# Mutating a nanobody against V-type ATP synthase subunit F

The target is bacterial V-type ATP synthase subunit F: MMEIALIGDRHTIYGFRLAGIKKTFLIEDSRQEDIRGILKDLFEDSTALILITEKIAAKIRVLLEEANRFRKGIMPIILQIPDSGGPLISAVDPMRELIKRTVGFEIA

The starting nanobody, numbered sequentially rather than by an antibody scheme: QVQLQESGGGLVQAGGSLRLSCAASGRTDDLAQMGWFRQAPGKEREFVAAVYWDWDKTYYADSVKGRFTISRDNAKNTVFLQMNSLKPEDTAVYYCAGSDPYPSPSSPRLYEYWGKGTQVTVSS

The two are predicted to dock like this:
Amino acid sequence: MMEIALIGDRHTIYGFRLAGIKKTFLIEDSRQEDIRGILKDLFEDSTALILITEKIAAKIRVLLEEANRFRKGIMPIILQIPDSGGPLISAVDPMRELIKRTVGFEIA
Amino acid sequence: QVQLQESGGGLVQAGGSLRLSCAASGRTDDLAQMGWFRQAPGKEREFVAAVYWDWDKTYYADSVKGRFTISRDNAKNTVFLQMNSLKPEDTAVYYCAGSDPYPSPSSPRLYEYWGKGTQVTVSS
Repeated sequence: MMEIALIGDRHTIYGFRLAGIKKTFLIEDSRQEDIRGILKDLFEDSTALILITEKIAAKIRVLLEEANRFRKGIMPIILQIPDSGGPLISAVDPMRELIKRTVGFEIA
Repeated sequence: QVQLQESGGGLVQAGGSLRLSCAASGRTDDLAQMGWFRQAPGKEREFVAAVYWDWDKTYYADSVKGRFTISRDNAKNTVFLQMNSLKPEDTAVYYCAGSDPYPSPSSPRLYEYWGKGTQVTVSS
């Protein structure tokens, strides 16, 4: 099964973990070297999709661009998701359908 | 709740070795990452090593890289820290830490669970 990773705040991570996404990274207030290491490993691994909340994606934009040099082919696909903060359980099925349509496979 | 218990600390001569163990008990399916931190008297707690449980990636502080090895026993929810070529500056209380989401490895405030610590003393 193709792996999906999520980088987000604590609220978003807990919501997606309830929906079954386990590879979730909490990087708020993190040292840049930690973030570089995580991104390098995600790009070098068989990660198919990285979901990133919009506010965090803006904060680490330069690090994301640096990590692209480890990319092989079209994966990982980077998908920014909203910083809604609302109850993610009610949004799980629509979000799963959006991801499926975007990457062509179903998430677990 | 998760409970973490360190063992293996002690007194050792410079150049010697010690192996620390950290056993996790309780709701251990809540752990995604375990790591080691240390704190010398009068200093802030510093990162030593971490392993992402289901991802099998390891991270080390520069000061211990090449000398310390973190490993795990999948069957026993136990993480080990093999410490070789010990130096007096490695003297500290070593703490085991764990977290459910994958925290940035060197950020202690992102780890949810902590052990009580075990003293490691390296004499010259």

Every structure and outcome here comes from computational prediction, with nothing measured at the bench.

## Trial 1: W55→I, Y102→V, P105→L

Predicted affinity after W55→I, Y102→V and P105→L turns out much lower. The variant has no reliable placement, so we can only read what it gives up. In the starting design, W55 in CDR2 lies against target K23, F25, D41, L42 and D45 and hydrogen-bonds to D45, while the other two positions hardly engage. Losing that broad ring is the likeliest cause, though it is not tested alone.

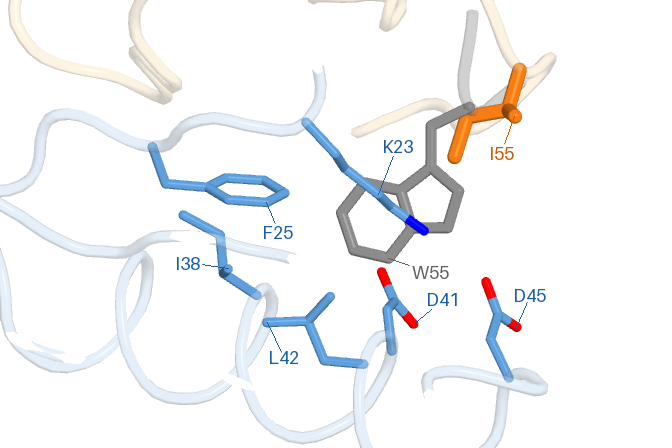
W55→I, laid onto the parent's pose near target F25, L42 and D45, with the old side chain gray, the new one orange and target residues blue. These views use one predicted model apiece and draw its polar contacts as dashes; the discussion ignores those that don't recur across predictions.

## Trial 2: D100→E, L110→E, E112→W

If D100→E, L110→E and E112→W are made in CDR3, binding is likely to be poorer. Of the original residues, only L110 makes even a glancing contact, with target S30. The variant cannot be placed with confidence, and the old contacts do not explain the loss.

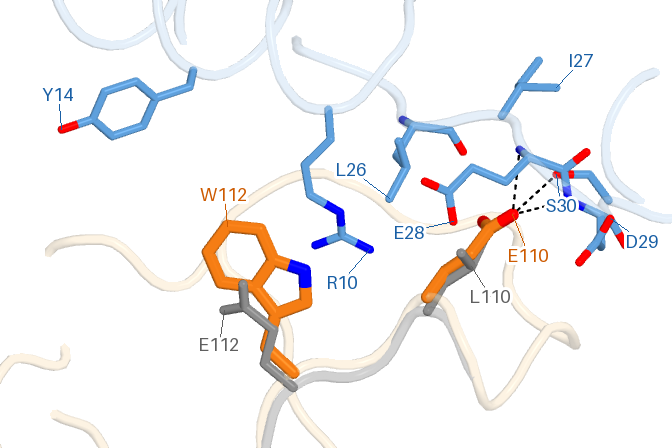
L110→E and E112→W, with target R10, Y14 and L26 through S30.

## Trial 3: P105→S, R109→N, E112→D

The modelled interaction of the P105→S, R109→N, E112→D variant loses much strength against the parent. R109 only grazes target D29, the others have no steady partner, and the new pose is uncertain. Removing proline may loosen CDR3, but that is conjecture.

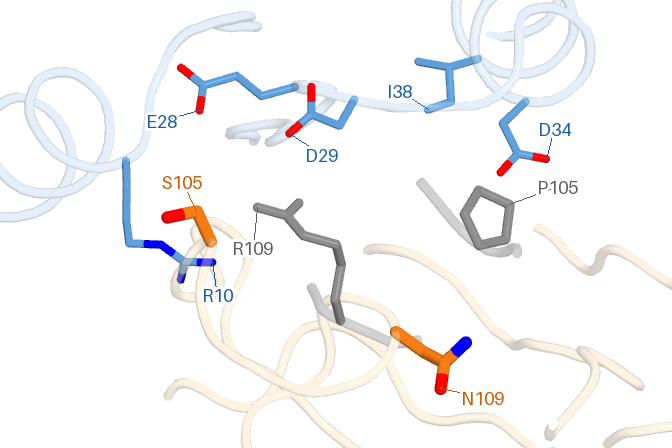
R109→N and P105→S, laid onto the parent's pose near target E28, D29 and D34.

## Trial 4: Y59→M, Y102→L, S106→Y

The computed verdict on Y59→M, Y102→L and S106→Y is a loss. Y59 in CDR2 hydrogen-bonds to target D41, which methionine cannot reproduce, while Y102 and S106 merely brush target L26 and R31. The lost bond may matter, but no dependable pose emerges to show it.

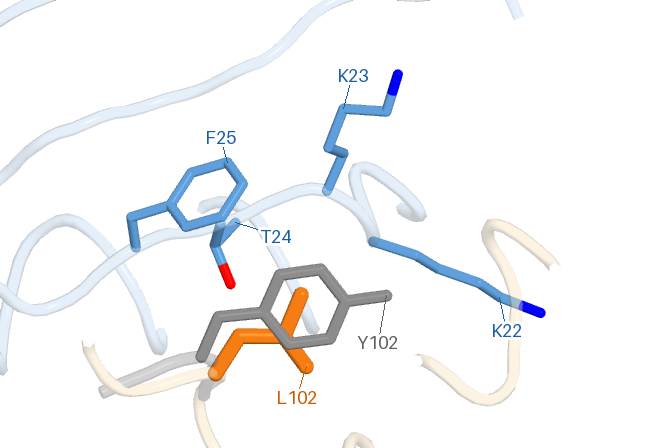
Y102→L beside target K22 through F25.

## Trial 5: P103→V

The binder is changed by P103→V, and what follows is a predicted enhancement. Proline barely reaches target L26, whereas valine settles against it, a natural hydrophobic pairing. Binder Y59, P101 and Y102 also pick up target G37, I13 and T24 respectively, although W55 eases off D45. Better packing and a less constrained backbone could both contribute. This variant becomes the parent.

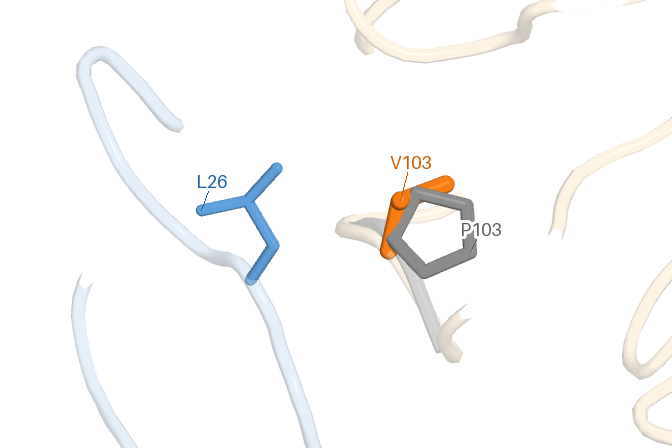
P103→V beside target L26.

## Trial 6: S106→D

On this prediction, S106→D would make binding much weaker. In the parent, S106 hydrogen-bonds to target D34 through both backbone and side chain. Aspartate would replace that hydroxyl donor with a negative charge facing another, which plausibly explains why the variant finds no convincing pose.

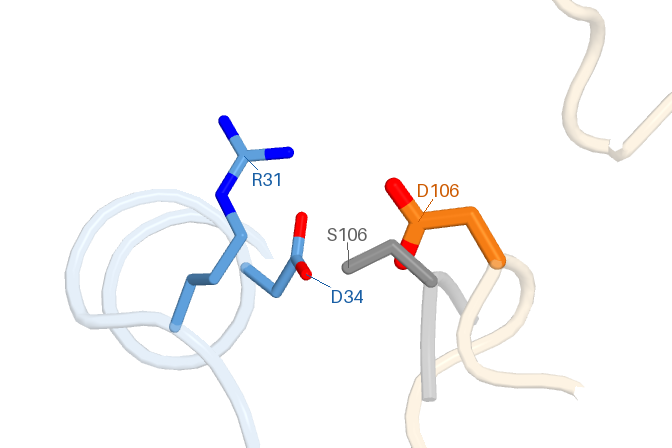
S106→D with target R31 and D34.

## Trial 7: K57→H, S106→H, S107→Y

With K57→H, S106→H and S107→Y, computed affinity comes out far lower. K57 in CDR2 rests on target D41 and forms a salt bridge with D45, a role that mostly neutral histidine fills poorly. The S106 hydroxyl goes too, and tyrosine adds bulk where S107 skims target D29 to R31 and D34. With the pose unresolved, any of these could be responsible.

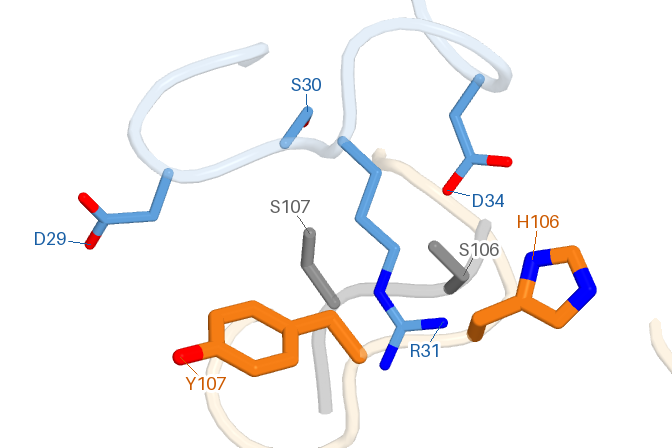
S107→Y and S106→H near target D29, S30, R31 and D34.

## Trial 8: Y52→F

If Y52→F is made, binding is expected to be comparable. This CDR2 ring keeps its contact with target F25 and adds I38, so the hydroxyl seems dispensable on this hydrophobic patch. Binder W55 gains target I38 and S104 bonds to D34, but V103 loses L26. The parent is kept.

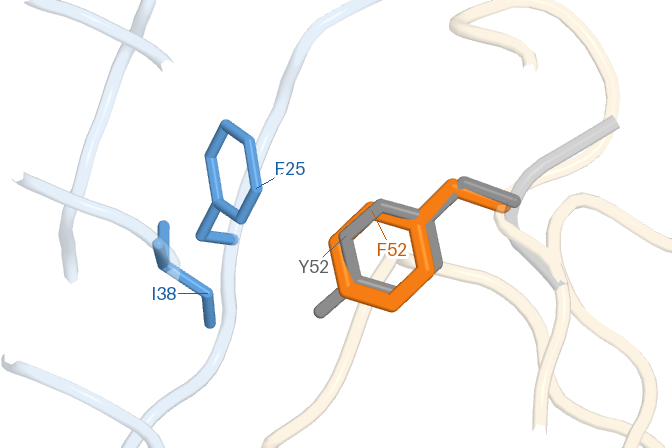
Y52→F with target F25 and I38.

## Trial 9: A32→S, P101→L, S107→A

The A32→S, P101→L, S107→A variant gains predicted strength over the parent. P101 contacts target I13 and T24, while the longer leucine spreads across I13, Y14, R17 and L26. S32 in CDR1 just reaches target R17, and A107 grazes D34. Binder D100 trades its salt bridge with R17 for a backbone hydrogen bond. Leucine's wider nonpolar contact is the most appealing explanation, but it is not isolated, and all three mutations are carried forward.

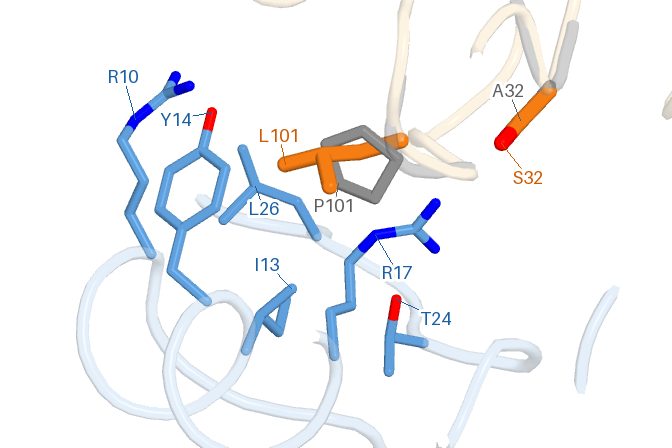
P101→L and A32→S near target I13, Y14, R17 and L26.

## Trial 10: Y52→F, R109→N, E112→D

The modelled result for Y52→F, R109→N and E112→D is a gain. Position 52 contacts target F25 and I38 both before and after. Position 109 gives up a salt bridge to target D29, and 112 a hydrogen bond to Y14. Meanwhile binder W55 and Y59 close onto target I38, and S104 swaps its bond to S30 for one to the E28 backbone.

The interface appears to reseat as a whole. Y52→F was neutral alone, and the other two accompanied P105→S in the loss of trial 3, so background may matter. This is the new parent.

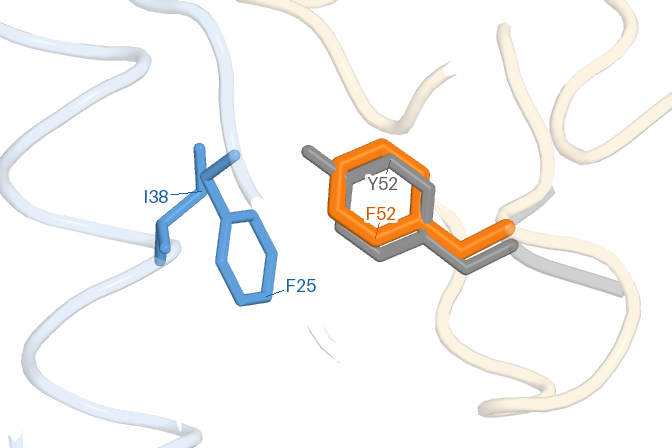
Y52→F against target F25 and I38.

## Trial 11: S32→A, Y59→S, L101→Y

Making S32→A, Y59→S and L101→Y brings a large predicted impairment. Serine at 59 loses the tyrosine's contacts with target G37 and I38 and its bond to D41. Y101 keeps target I13 and R17 but not Y14 or L26, and A32 no longer reaches R17. Both CDR2 and CDR3 thus lose packing, and the cost cannot be divided.

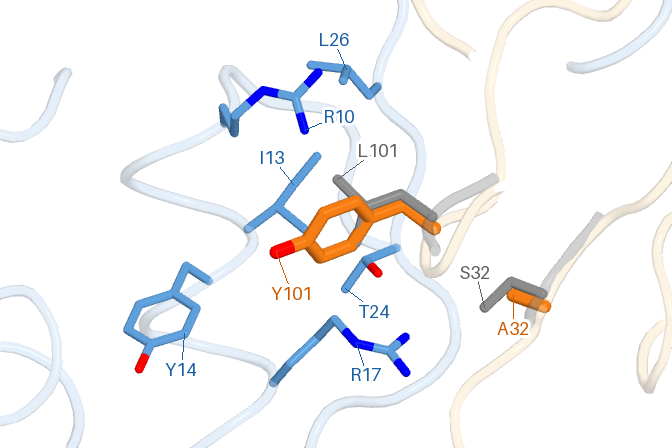
L101→Y and S32→A near target I13, Y14, R17 and L26.

## Trial 12: S32→Y

By this prediction, S32→Y would weaken binding greatly. Serine grazes target R17, and the much larger ring adds only a glancing touch on K22. Elsewhere, binder Y59 leaves target I38, and S104 exchanges the E28 backbone and R31 for S30. Bulk at this edge seems to shift the binder without buying useful contact.

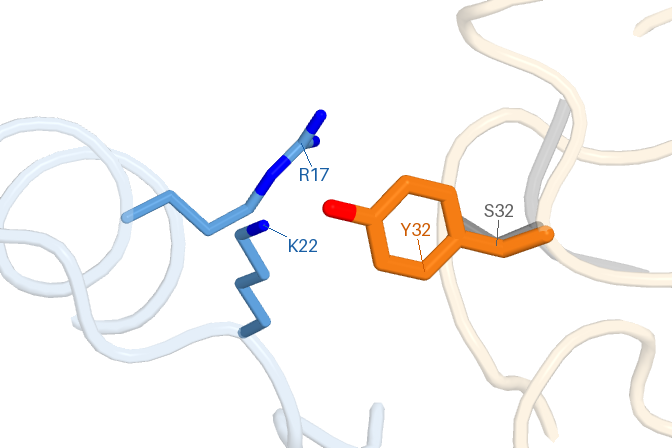
S32→Y near target R17 and K22.

## Trial 13: S32→A, A107→N, L110→P

Predicted affinity following S32→A, A107→N and L110→P drops sharply. In the parent, A107 nestles against target E28 and R31, and L110 against L26. Asparagine bonds to the target's D29 backbone instead, while P110 and A32 have no stable partner. Binder S104 also loses its backbone pairing with target L26, suggesting that CDR3 has slipped.

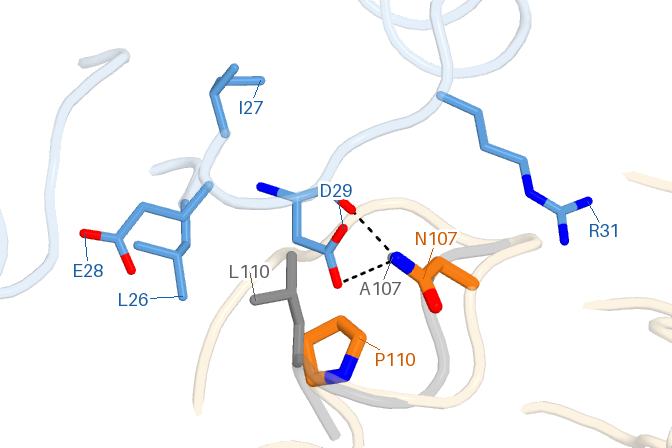
A107→N and L110→P with target L26 through D29 and R31.

## Trial 14: S32→E, S104→F, S106→W

If S32→E, S104→F and S106→W are made, binding is likely to be far poorer. E32 forms a salt bridge with target R17, and F104 reaches I35 and I38. However, the serines' hydrogen bonds to the target's E28 backbone, R31 and D34 disappear, and binder P105 and A107 lose their packing. The added surface apparently cannot replace a close polar fit.

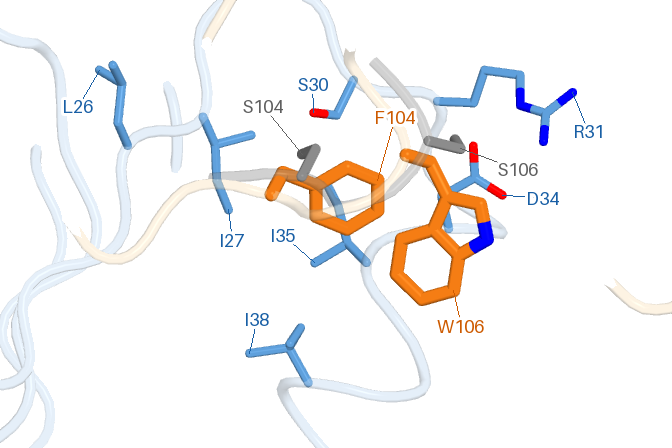
S104→F and S106→W near target R31, D34, I35 and I38.

## Trial 15: W55→F, A107→R, D112→L

The computed interaction of the W55→F, A107→R, D112→L variant falls well below the parent's. Phenylalanine retains only target K23 from the tryptophan's broad footprint, and lacks the indole NH to bond with D45. R107 bonds to the target's D29 backbone but brings positive charge close to R31, while position 112 stays peripheral. The lost packing and the repulsion are both credible causes.

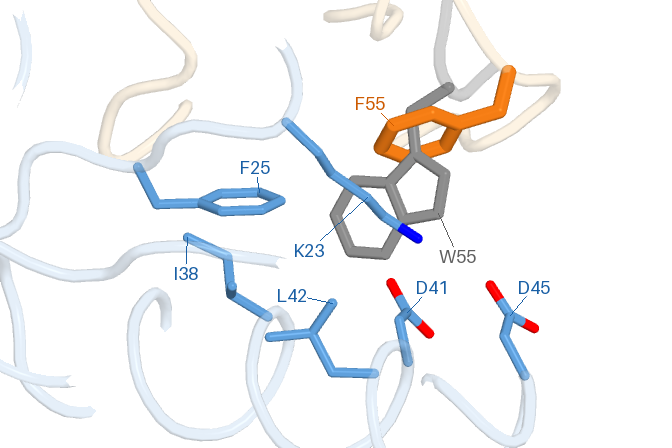
W55→F with target K23, F25, I38, D41, L42 and D45.

## Trial 16: Y59→P, D100→G, Y102→M

The prediction for Y59→P, D100→G and Y102→M is a loss. M102 preserves the tyrosine's contacts with target K23 and F25 and its backbone bond to L26, and position 100 is marginal either way. P59, however, abandons target G37, I38 and D41. Binder F52 also lifts off F25 and I38, and binder D56 approaches the like charge of target D45, so a disturbed CDR2 is the main suspect.

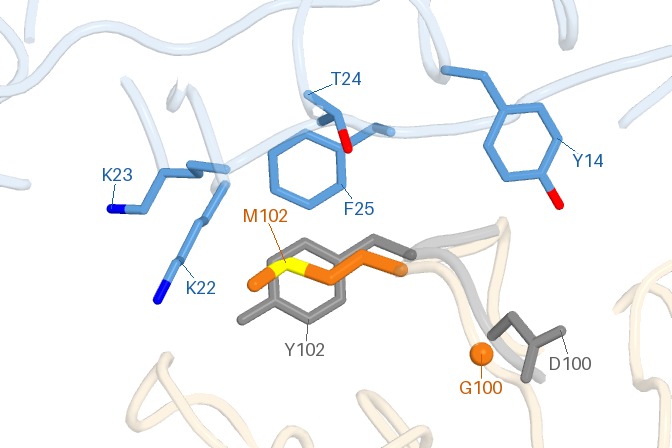
Y102→M and D100→G near target Y14 and K22 through F25.

## Trial 17: L101→I, Y102→W, P108→G

The mutations L101→I, Y102→W and P108→G are expected to impair binding severely. I101 loses target Y14, W102 keeps the tyrosine's partners, and G108 drops a faint touch on R31. Binder W55 loses target I38, and S104 loses E28 and R31. These modest changes do not fully explain so large a fall, though glycine may loosen the loop.

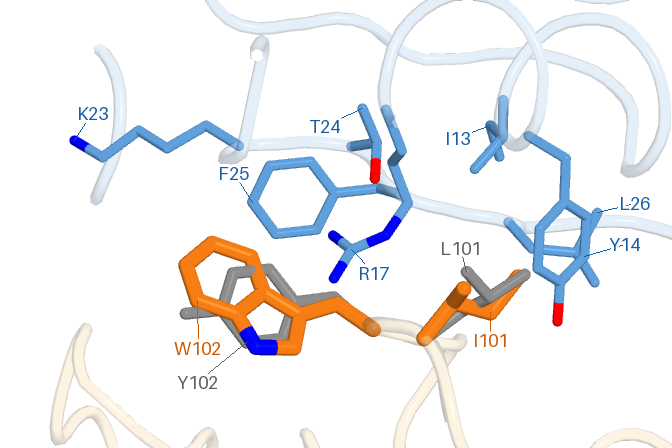
L101→I and Y102→W with target I13, Y14, R17 and K23 through L26.

## Trial 18: S106→N

In the model, S106→N makes binding much weaker. Asparagine touches target R31 and keeps the backbone bond to D34, but loses serine's side-chain bond to D34 and backbone bond to R31. Since asparagine is neutral, charge is unlikely to be the whole story of trial 6. Every replacement tried here is larger than serine, and the site seems to favor a compact hydroxyl.

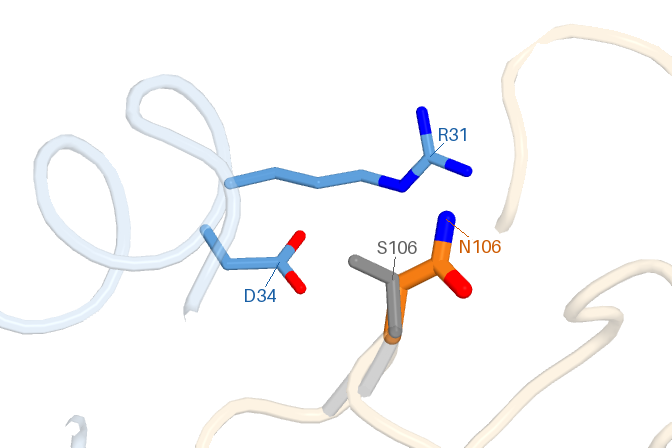
S106→N with target R31 and D34.

## Trial 19: Y102→G

Computed affinity after Y102→G turns out far lower. The backbone bond to target L26 survives, but the ring's contacts with K23 and F25 vanish, and binder W55 and S104 lose some of theirs. Backbone pairing alone appears insufficient, and a substantial side chain probably helps steady the loop.

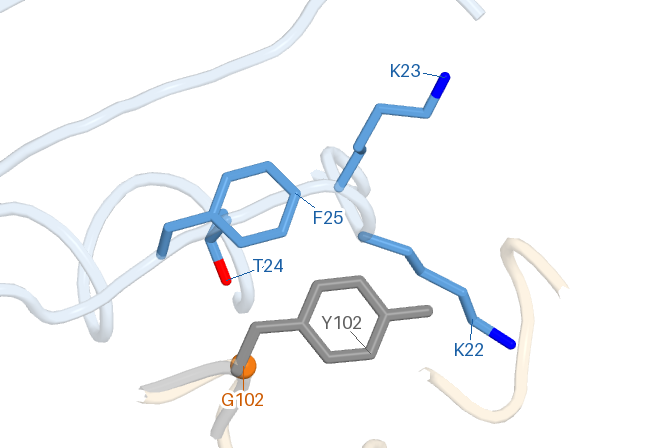
Y102→G beside target K22 through F25.

## What this target wants from a binder

The best design is the trial 10 variant, which carries A32→S, Y52→F, P101→L, P103→V, S107→A, R109→N and E112→D. It has a confidently modelled interface and is predicted to bind far better than the start.

Its sequence is: QVQLQESGGGLVQAGGSLRLSCAASGRTDDLSQMGWFRQAPGKEREFVAAVFWDWDKTYYADSVKGRFTISRDNAKNTVFLQMNSLKPEDTAVYYCAGSDLYVSPSAPNLYDYWGKGTQVTVSS

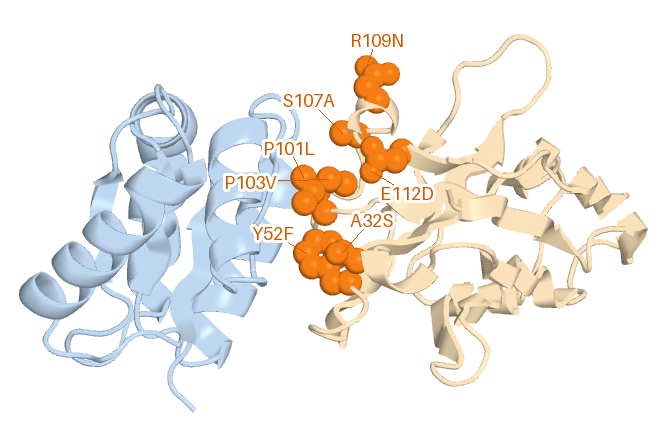
The final complex, with the target pale blue, the binder pale orange and side chains that differ from the start as orange spheres.

In CDR2, the predictions favor aromatics over target F25 and the helix face around I38: phenylalanine or tyrosine at 52, tryptophan at 55 and tyrosine at 59. The acids on that helix are met by donors, with binder Y59 bonding to D41, and W55 and K57 to D45. These roles at 55, 57 and 59 are inferred from contacts and combined mutations.

In CDR3, they favor aliphatic side chains at 101, 103 and 110 around target L26, with L101 also reaching I13, Y14 and R17. Position 102 suits a large side chain such as tyrosine over target K23 and F25, while the backbones of 102 and 104 pair with L26. Against target E28, R31 and D34, the favored residues are small, as in the binder's S104, P105, S106 and A107.

The predictions argue most directly against enlarging or charging 106, stripping the side chain from 102, and placing a bulky ring at 32. Less directly, they disfavor shrinking 55 or 59 and crowding 104 or 107. A new salt bridge or extra surface is not expected to pay if it unseats the rest of the interface.